The target is a helix-turn-helix protein from Providencia: MTLGNRVKQRRKLLGYTQYVLAKQIGLTQQAINRIESDAISRPRFILELAQVLECDPEWLLKGPLVLTKD

The starting antibody Fv, numbered sequentially along its heavy (H:) and light (L:) chains: VH: QVQLQQSGPELEKPGASVKISCKASGYTFTNYNVNWVKQSHGKSLEWIGLILTYIDKASYNQKFRGKATLTVDKSSSTAYMDLLSLTSEDSAVYFCARIRGPSIALAYWGSGTPVTVSS VL: DIELTQSPAIMSASPGEKVTMTCSASSSVNRIHWYQQKSGTSPKRWIYDTSNLASGVPGRFSGSGSGNSYSLTISSVEAEDDATYYCQQKYYGLMTFGSGTKVEIK

Here is the predicted structure of the unmutated complex.
């Protein structure tokens, strides 16, 4: 699973459209679409994305192989 | 070890305000939101809202808008909840809680802060 | 708002019995999470994302469901399972909990 796939999966889990997610971060819907399609390899907003998507920022960035130590 | 240490029990009179703290340790505070949950005596759990600790922005259950105010102090890794204009219906145990991993389920819970509003 | 209705509100069981409780959503949801709470303590994450057991949860617990209807099953109850179980969901920025199922072990 890619970063873009995790963003899309989490957004859908929360019931957000790309537009709604974009508004909460101060991005355009097109920017969210580019993130979700992996067209942007290094999103500047990883912490903001993780907080609005309510998930672990390291999981969002790196996937299930790297989790924040509990 | 992840810990959420809450302030102690509160006894207040109607019309007063109270501020509850939730001090986080064992993790990078600004990496995770802090959720707040109310449990009235012998009743179900009610989600109050959460605070986005990095962005410093609160999101509320509409039921609690005007009743609760969520804030953070990033330098002390502490989340706060103010309850305003207390009534007997605000008597409850209040929890802070945090997710773990990819799930939205609340994995780490504080021990709870009892608030009693006398009549 | 999505309401979660848990059934039954209270149940009794003898050790070794199979127990099933339900959580019904007023609208379709993607996932349900379950918490165990014993009197005087904080809730514990028990089952997350419908069917995943939290660390330390005994294998006799299972979760299932989709859409509007979800369940928690204990295949053979034990005395330590005496607790209240709450379901939970989050959708469109609103987290809600069910009213709880209190399990009393005889």
């Amino acid at each position: 699973m890619t970063l873009g796939n995790r963003v899309k999966q989490r957004r859908k889990l929360l019931g957000y459209t790309q537009y709604v997610l974009a508004k909460q971060i101060g991005l355009t819907q097109q920017a969210i679409n580019r993130i979700e399609s992996d067209a942007i390899s290094r999103p500047r907003f990883i912490l903001e994305l993780a907080q609005v998507l309510e998930c672990d920022p390291e999981w969002l960035l790196k996937g299930p192989l790297v989790l924040t130590k509990d | 070890q992840v810990q959420l240490q809450q302030s102690g029990p509160e006894l207040e009179k109607p019309g007063a305000s109270v501020k509850i703290s939730c001090k986080a340790s064992g993790y990078t505070f600004t990496n995770y939101n802090v959720n707040w949950v109310k449990q009235s005596h012998g009743k179900s759990l009610e989600w109050i809202g959460l605070i986005l600790t990095y962005i410093d922005k609160a999101s509320y259950n509409q039921k609690f808008r005007g009743k609760a105010t969520l804030t953070v102090d990033k330098s002390s890794s502490t989340a706060y909840m103010d309850l305003l204009s207390l009534t007997s219906e605000d008597s409850a145990v209040y929890f802070c809680a945090r997710i773990r991993g990819p799930s939205i389920a609340l994995a780490y819970w504080g021990s709870g802060t009892p608030v009693t509003v006398s009549s | 708002d999505i309401e979660l209705t848990q059934s039954p509100a209270i149940m009794s069981a003898s050790p070794g019995e199979k127990v099933t409780m339900t959580c019904s959503a007023s609208s379709s949801v993607n996932r349900i999470h379950w918490y165990q709470q014993k009197s005087g303590t904080s809730p514990k994450r028990w089952i997350y994302d419908t069917s995943n057991l939290a660390s330390g949860v005994p294998g006799r617990f299972s979760g299932s469901g989709s859409g509007n209807s979800y369940s928690l099953t204990i295949s053979s109850v034990e005395a330590e399972d005496d607790a209240t179980y709450y379901c939970q969901q989050k959708y469109y920025g609103l987290m809600t909990f069910g009213s709880g199922t209190k399990v009393e072990i005889k």

All structures and outcomes here are computed predictions, and none has been verified by measurement.

## Design 1: H:Y54K and L:K90H

With H:Y54K and L:K90H, the predicted interface is far worse than that of the starting sequence, which remains the parent. H:Tyr54 in CDR-H2 lies against target Leu47, Glu48 and Gln51 (target residues carry no prefix), while L:Lys90 in CDR-L3 forms a salt bridge with Glu54. The variant cannot be placed reliably, so its contacts are unknown. Losing the aromatic ring could hurt, as could replacing a charged lysine with a mostly neutral histidine.

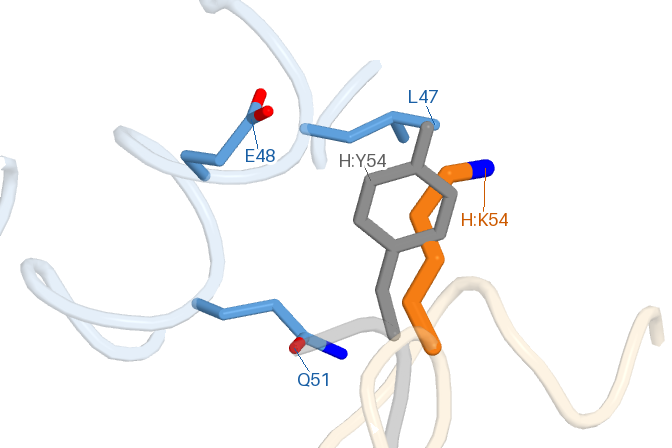
H:Y54K laid onto the parent's pose, with the old side chain gray, the new one orange, and target Leu47, Glu48 and Gln51 blue. These views use one predicted model apiece and draw its polar contacts as dashes; the text follows the consensus of the predictions, so the two can differ.

## Design 2: H:N31V

Carrying H:N31V, the modelled complex appears about as stable as the parent's, and the mutation is not kept. Valine rests on Pro57 just as asparagine does, suggesting that this CDR-H1 contact needs no amide. Elsewhere, L:Asn30 loses its hydrogen bond to the Leu13 backbone.

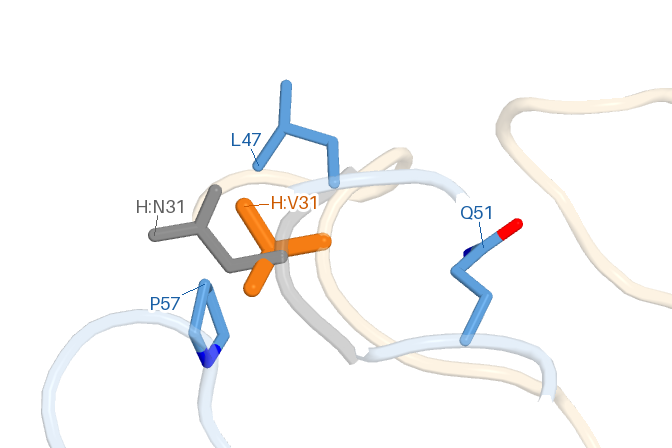
H:N31V with target Leu47, Gln51 and Pro57.

## Design 3: H:N31A and L:N30P

Should the binder carry H:N31A and L:N30P, its affinity is expected to hold roughly steady. The small alanine only grazes Pro57 and Gln51. In CDR-L1, proline trades the hydrogen bond to Leu13 for packing against it, and L:Tyr91 also reaches that leucine. These gains and losses may cancel. The parent sequence stays.

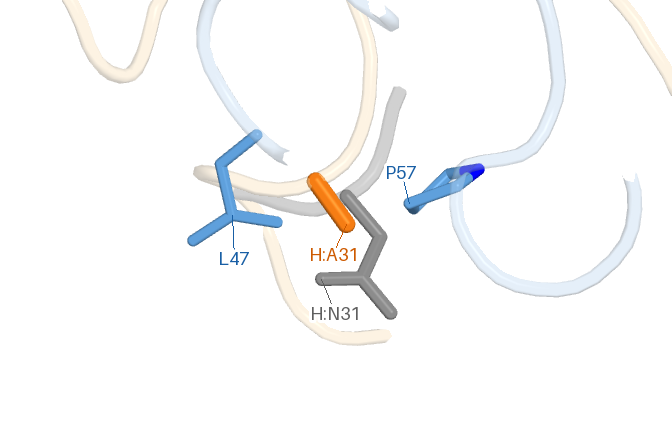
H:N31A with target Leu47 and Pro57.

## Design 4: H:R98K

In the prediction, H:R98K looks like neither a better nor a worse binder than the parent sequence, and it is set aside. Neither residue touches the target consistently from this spot at the base of CDR-H3, and the charge is conserved. A new hydrogen bond from H:Lys57 to the Gln24 backbone brings no evident benefit.

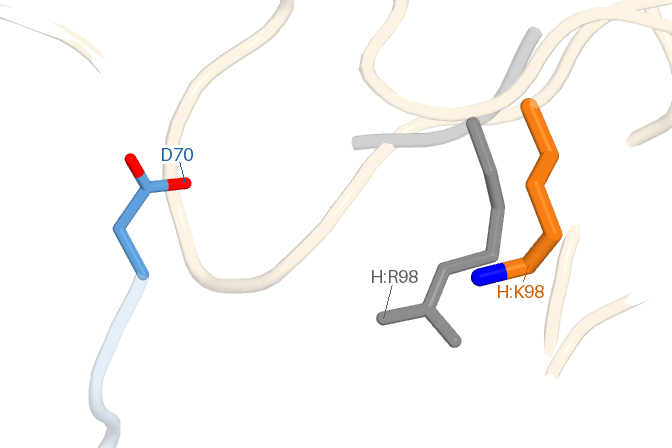
H:R98K with target Asp70.

## Design 5: H:I99Q and L:Y92N

What H:I99Q and L:Y92N produce is essentially unaltered predicted binding, so neither is retained. In CDR-H3, H:Ile99 contacts Cys55, whereas glutamine contacts Glu54, which H:Ile104 lets go. In CDR-L3, asparagine gives up the tyrosine's packing on Gly15 but keeps the hydrogen bond with Leu14. That bond joins two backbones, so it can survive a change of side chain.

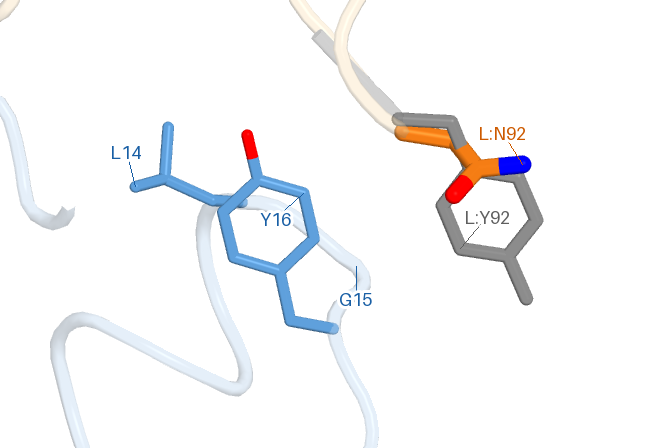
L:Y92N with target Leu14, Gly15 and Tyr16.

## Design 6: H:G101R and L:Y92K

Together, H:G101R and L:Y92K appear to improve predicted binding greatly, and both enter the parent sequence. H:Gly101 in CDR-H3 hardly reaches Cys55 and Asp56. Arginine lies against both and hydrogen bonds to the Cys55 backbone, bringing positive charge to an acidic loop. L:Lys92 retains the tyrosine's contacts with Leu14 and Gly15.

Around them, H:Arg98 gains a salt bridge with Asp70 and H:Ile99 meets Glu54, while H:Asn31 leaves Pro57 and H:Tyr32 leaves Asp56. The arginine makes the more visible change, but the gain can only be assigned to the pair.

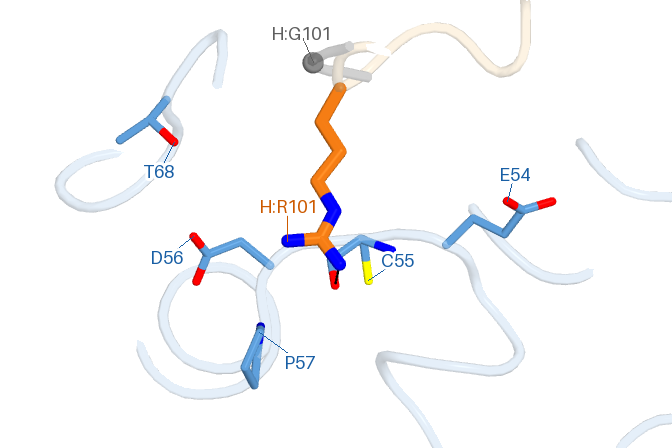
H:G101R, with the old binder laid onto the new pose, beside target Glu54, Cys55, Asp56, Pro57 and Thr68.

## Design 7: L:G93W

The computed interface for L:G93W is likely worse than that of the new parent sequence, so glycine stays. This CDR-L3 glycine only brushes Leu14 and Tyr16, whereas tryptophan packs against Tyr16 and Val20. H:Lys57 gains a hydrogen bond to the Lys23 backbone, and H:Tyr108 stops packing on Asp70. The contacts do not clearly explain the decline, though the loop may need glycine's small size or flexibility.

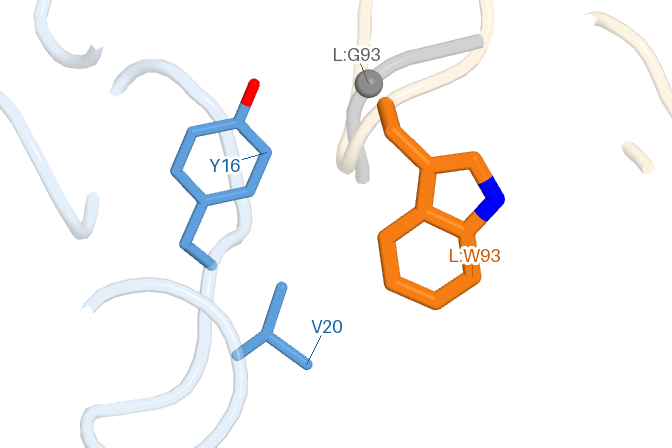
L:G93W with target Tyr16 and Val20.

## Design 8: H:R100Y

With H:R100Y, the modelled complex appears far less stable than the parent's, and the mutation is dropped. H:Arg100 hydrogen bonds to the Lys69 backbone at the target's C-terminal tail, while tyrosine leans on Asp70 instead. Next door, H:Arg101 loses both its hydrogen bond and its packing with Cys55. The cost plausibly comes from removing a positive charge near Asp70 and disturbing the rest of CDR-H3.

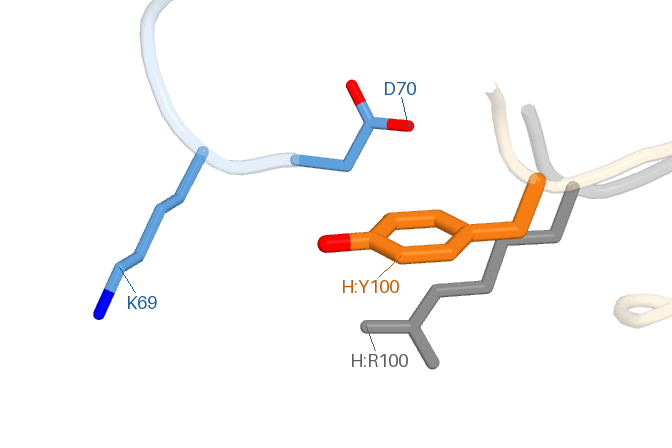
H:R100Y with target Lys69 and Asp70.

## Design 9: H:R101Y

Should the binder carry H:R101Y, its affinity is predicted to fall, so arginine stays. Tyrosine still covers Cys55 and Asp56 and adds Trp59 and Leu67, and H:Ile104 picks up Leu13. However, the hydrogen bond to Cys55 disappears, and H:Tyr108 loses its hold on Asp70. Extra hydrophobic contact seems a poor substitute for polar interactions here.

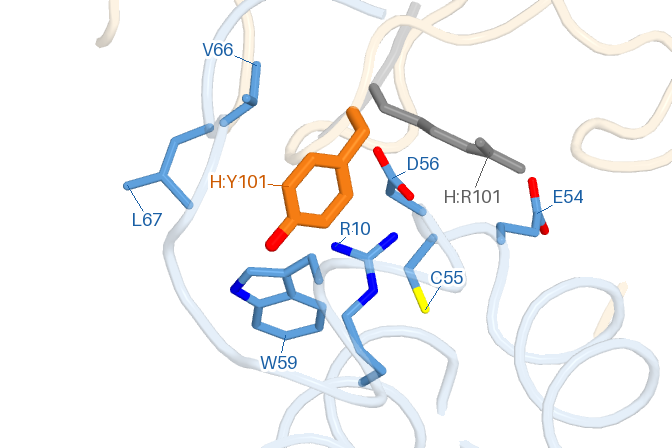
H:R101Y with target residues including Cys55, Asp56, Trp59 and Leu67.

## Design 10: L:K92L

As modelled, the L:K92L variant looks like a worse binder than the parent sequence and is discarded. Leucine keeps the backbone bond with Leu14 and the contact with Gly15, and even adds Tyr16. The losses are in the heavy chain, where H:Arg101 comes off Asp56 and H:Tyr108 off Asp70. Lysine may therefore help indirectly, through its charge or the way it seats the Fv.

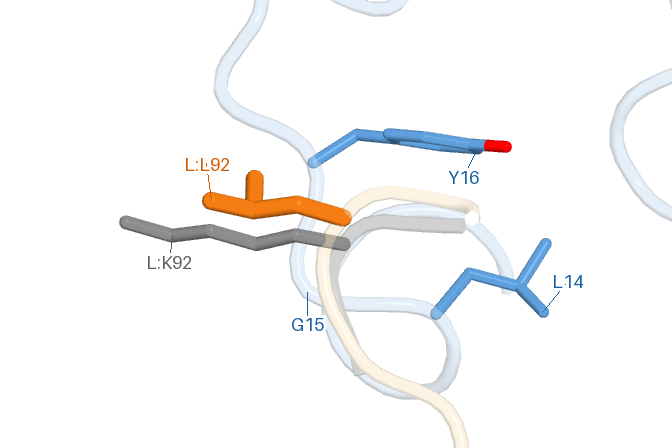
L:K92L with target Leu14, Gly15 and Tyr16.

## Design 11: H:L52K and H:I55M

What H:L52K and H:I55M produce is tighter predicted binding, and both join the parent sequence. Their CDR-H2 contacts are unchanged and do not explain the gain: H:Lys52 sits against Gln51 and Val52, while H:Met55 touches Glu48 and bonds to Gln51 through its backbone. Lysine may complement the nearby acidic residues, and flexible methionine may fit more comfortably than branched isoleucine, but neither is tested alone.

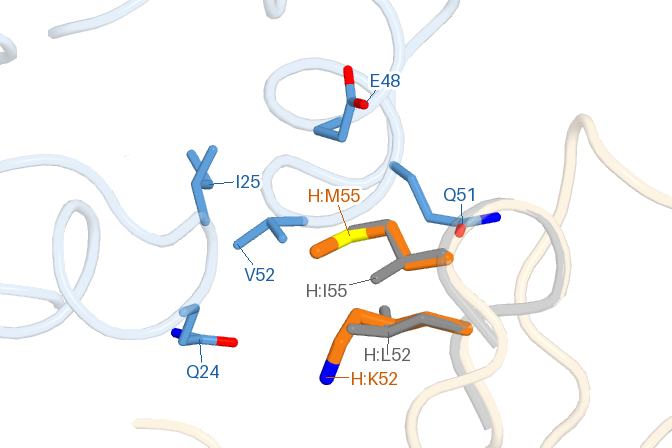
H:L52K and H:I55M with target Gln24, Ile25, Glu48, Gln51 and Val52.

## Design 12: H:Y54E and H:I104G

H:Y54E with H:I104G appears to impair predicted binding severely, and the parent sequence stands. In the parent, H:Tyr54 covers Leu47 and Glu48, and H:Ile104 in CDR-H3 contacts Leu14. No dependable binding arrangement emerges for the variant. Glutamate could be repelled by Glu48, while glycine removes a hydrophobic side chain and may loosen the loop. Either or both could be responsible.

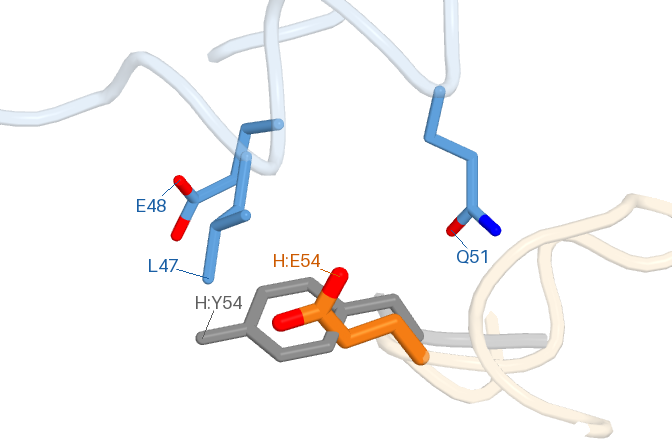
H:Y54E laid onto the parent's pose, with target Leu47, Glu48 and Gln51.

## Design 13: H:Y108F and L:N30S

The predicted interface for H:Y108F with L:N30S is about equal to that of the parent sequence, so neither is carried forward. Both positions are marginal in this parent. H:Tyr108 only skims Asp70, and phenylalanine makes no lasting contact, while serine touches Leu13 as lightly as L:Asn30 does. Elsewhere, H:Tyr32 and H:Arg100 gain interactions with Asp70, and L:Tyr91 loses Leu14.

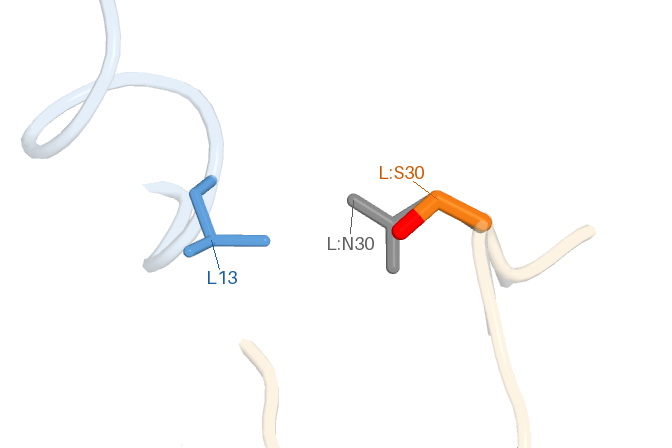
L:N30S with target Leu13.

## Design 14: H:P102M

Carrying H:P102M, the modelled complex appears more stable, and this becomes the parent sequence. H:Pro102 in CDR-H3 offers a backbone hydrogen bond to Arg10. Methionine keeps it, adds another from its backbone to Asp70, and packs against Trp59, Lys69 and Asp70. Replacing proline both frees a backbone NH and supplies a longer nonpolar side chain, which probably accounts for the gain.

The surroundings adjust too. H:Asn31 and H:Tyr32 recover Pro57 and Asp56, respectively, while H:Asn33 and H:Ile99 lose Glu54 and H:Arg101 loses its hydrogen bond to Cys55.

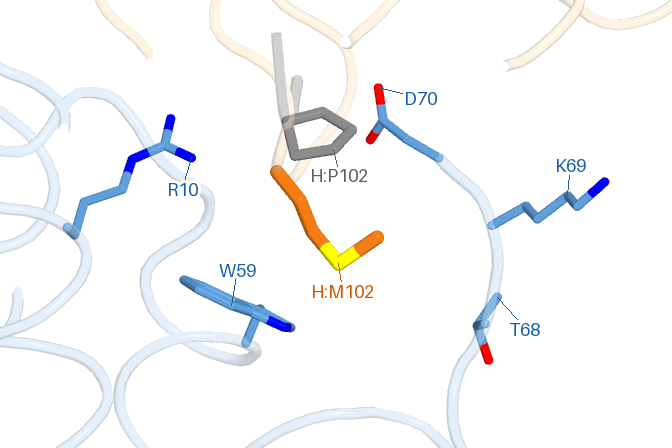
H:P102M with target Arg10, Trp59, Thr68, Lys69 and Asp70.

## Design 15: H:R100N and L:K90V

Should the binder carry H:R100N and L:K90V, its affinity is expected to fall sharply, so both are rejected. H:Arg100 lies against Asp70, which the shorter asparagine scarcely reaches. Valine touches Leu14 but cannot replace the salt bridge between L:Lys90 and Glu54. H:Arg101 also loses its backbone bond with Asp56 and H:Met102 releases Asp70, although L:Gly93 gains a bond to Tyr16. Removing two positive charges near acidic residues is a likely cause, with each mutation's share unknown.

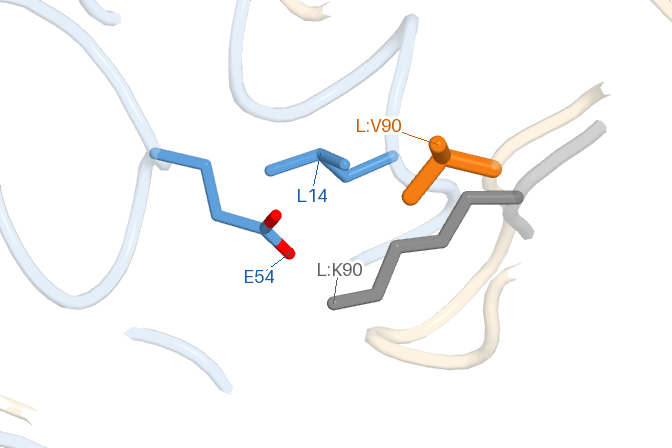
L:K90V with target Leu14 and Glu54.

## Design 16: H:R101S

In the prediction, H:R101S looks like neither a better nor a worse binder, and the parent sequence is kept. Serine preserves the arginine's backbone bond with Asp56 and also hydrogen bonds to Asp70, though it no longer packs on Asp56 and H:Ser103 slips off Asp70. With H:Met102 present, a small polar residue apparently suffices here.

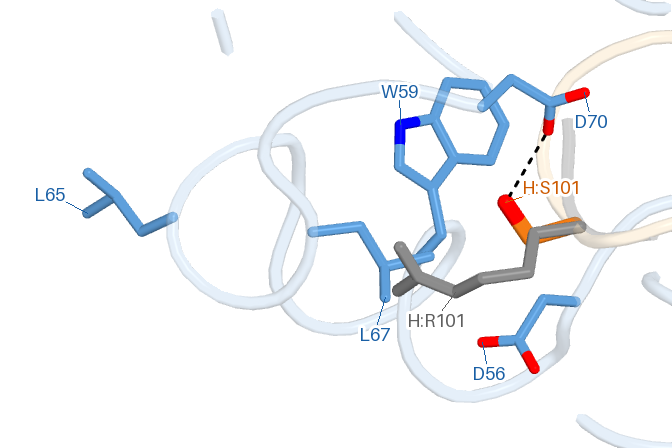
H:R101S with target Asp56, Trp59, Leu65, Leu67 and Asp70.

## What the predictions favor

The best sequence is design 14, which carries H:L52K, H:I55M, H:G101R, H:P102M and L:Y92K. Its interface is modelled with confidence, and it is predicted to bind far better than the start.

Its sequence: VH: QVQLQQSGPELEKPGASVKISCKASGYTFTNYNVNWVKQSHGKSLEWIGLIKTYMDKASYNQKFRGKATLTVDKSSSTAYMDLLSLTSEDSAVYFCARIRRMSIALAYWGSGTPVTVSS VL: DIELTQSPAIMSASPGEKVTMTCSASSSVNRIHWYQQKSGTSPKRWIYDTSNLASGVPGRFSGSGSGNSYSLTISSVEAEDDATYYCQQKYKGLMTFGSGTKVEIK

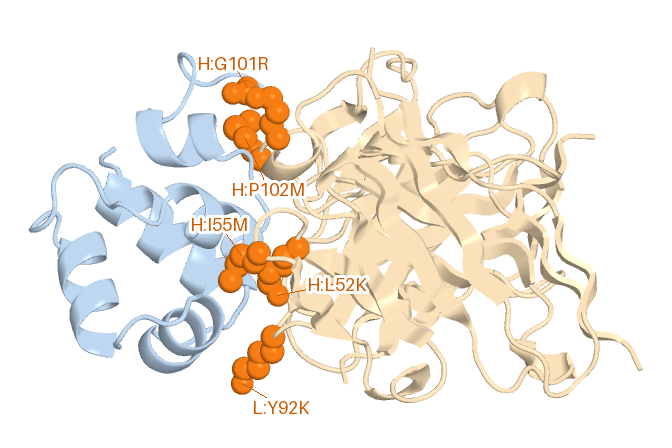
The final complex, with the target pale blue, the binder pale orange, and side chains that differ from the start as orange spheres.

The predictions favor positive charge facing the target's acidic residues, with L:Lys90 at Glu54 and H:Arg100 near Asp70. Of these two, only the arginine is tested alone. Beside it, they favor a polar residue at H:101 (arginine, or serine in the final background) and methionine over proline at H:102, reaching Trp59 and the tail.

Gln51 is the hydrogen-bonding hub, held by H:Asn33, H:Thr53 and several backbone groups. Around it, the preferred combination is aromatic H:Tyr54 with the long, flexible H:Lys52 and H:Met55, all on evidence from paired mutations. The light chain covers Leu13 to Gly15, with lysine preferred over leucine at L:92 and glycine over tryptophan at L:93. Positions H:31, H:98, H:99, H:108 and L:30 tolerate the substitutions tried.

The predictions argue against removing the charges at H:100 and L:90 and, more tentatively, against a charged residue at H:54 or glycine at H:104. They also disfavor aromatic or hydrophobic replacements at H:101, L:92 and L:93, where those tried touch more of the target yet weaken predicted binding.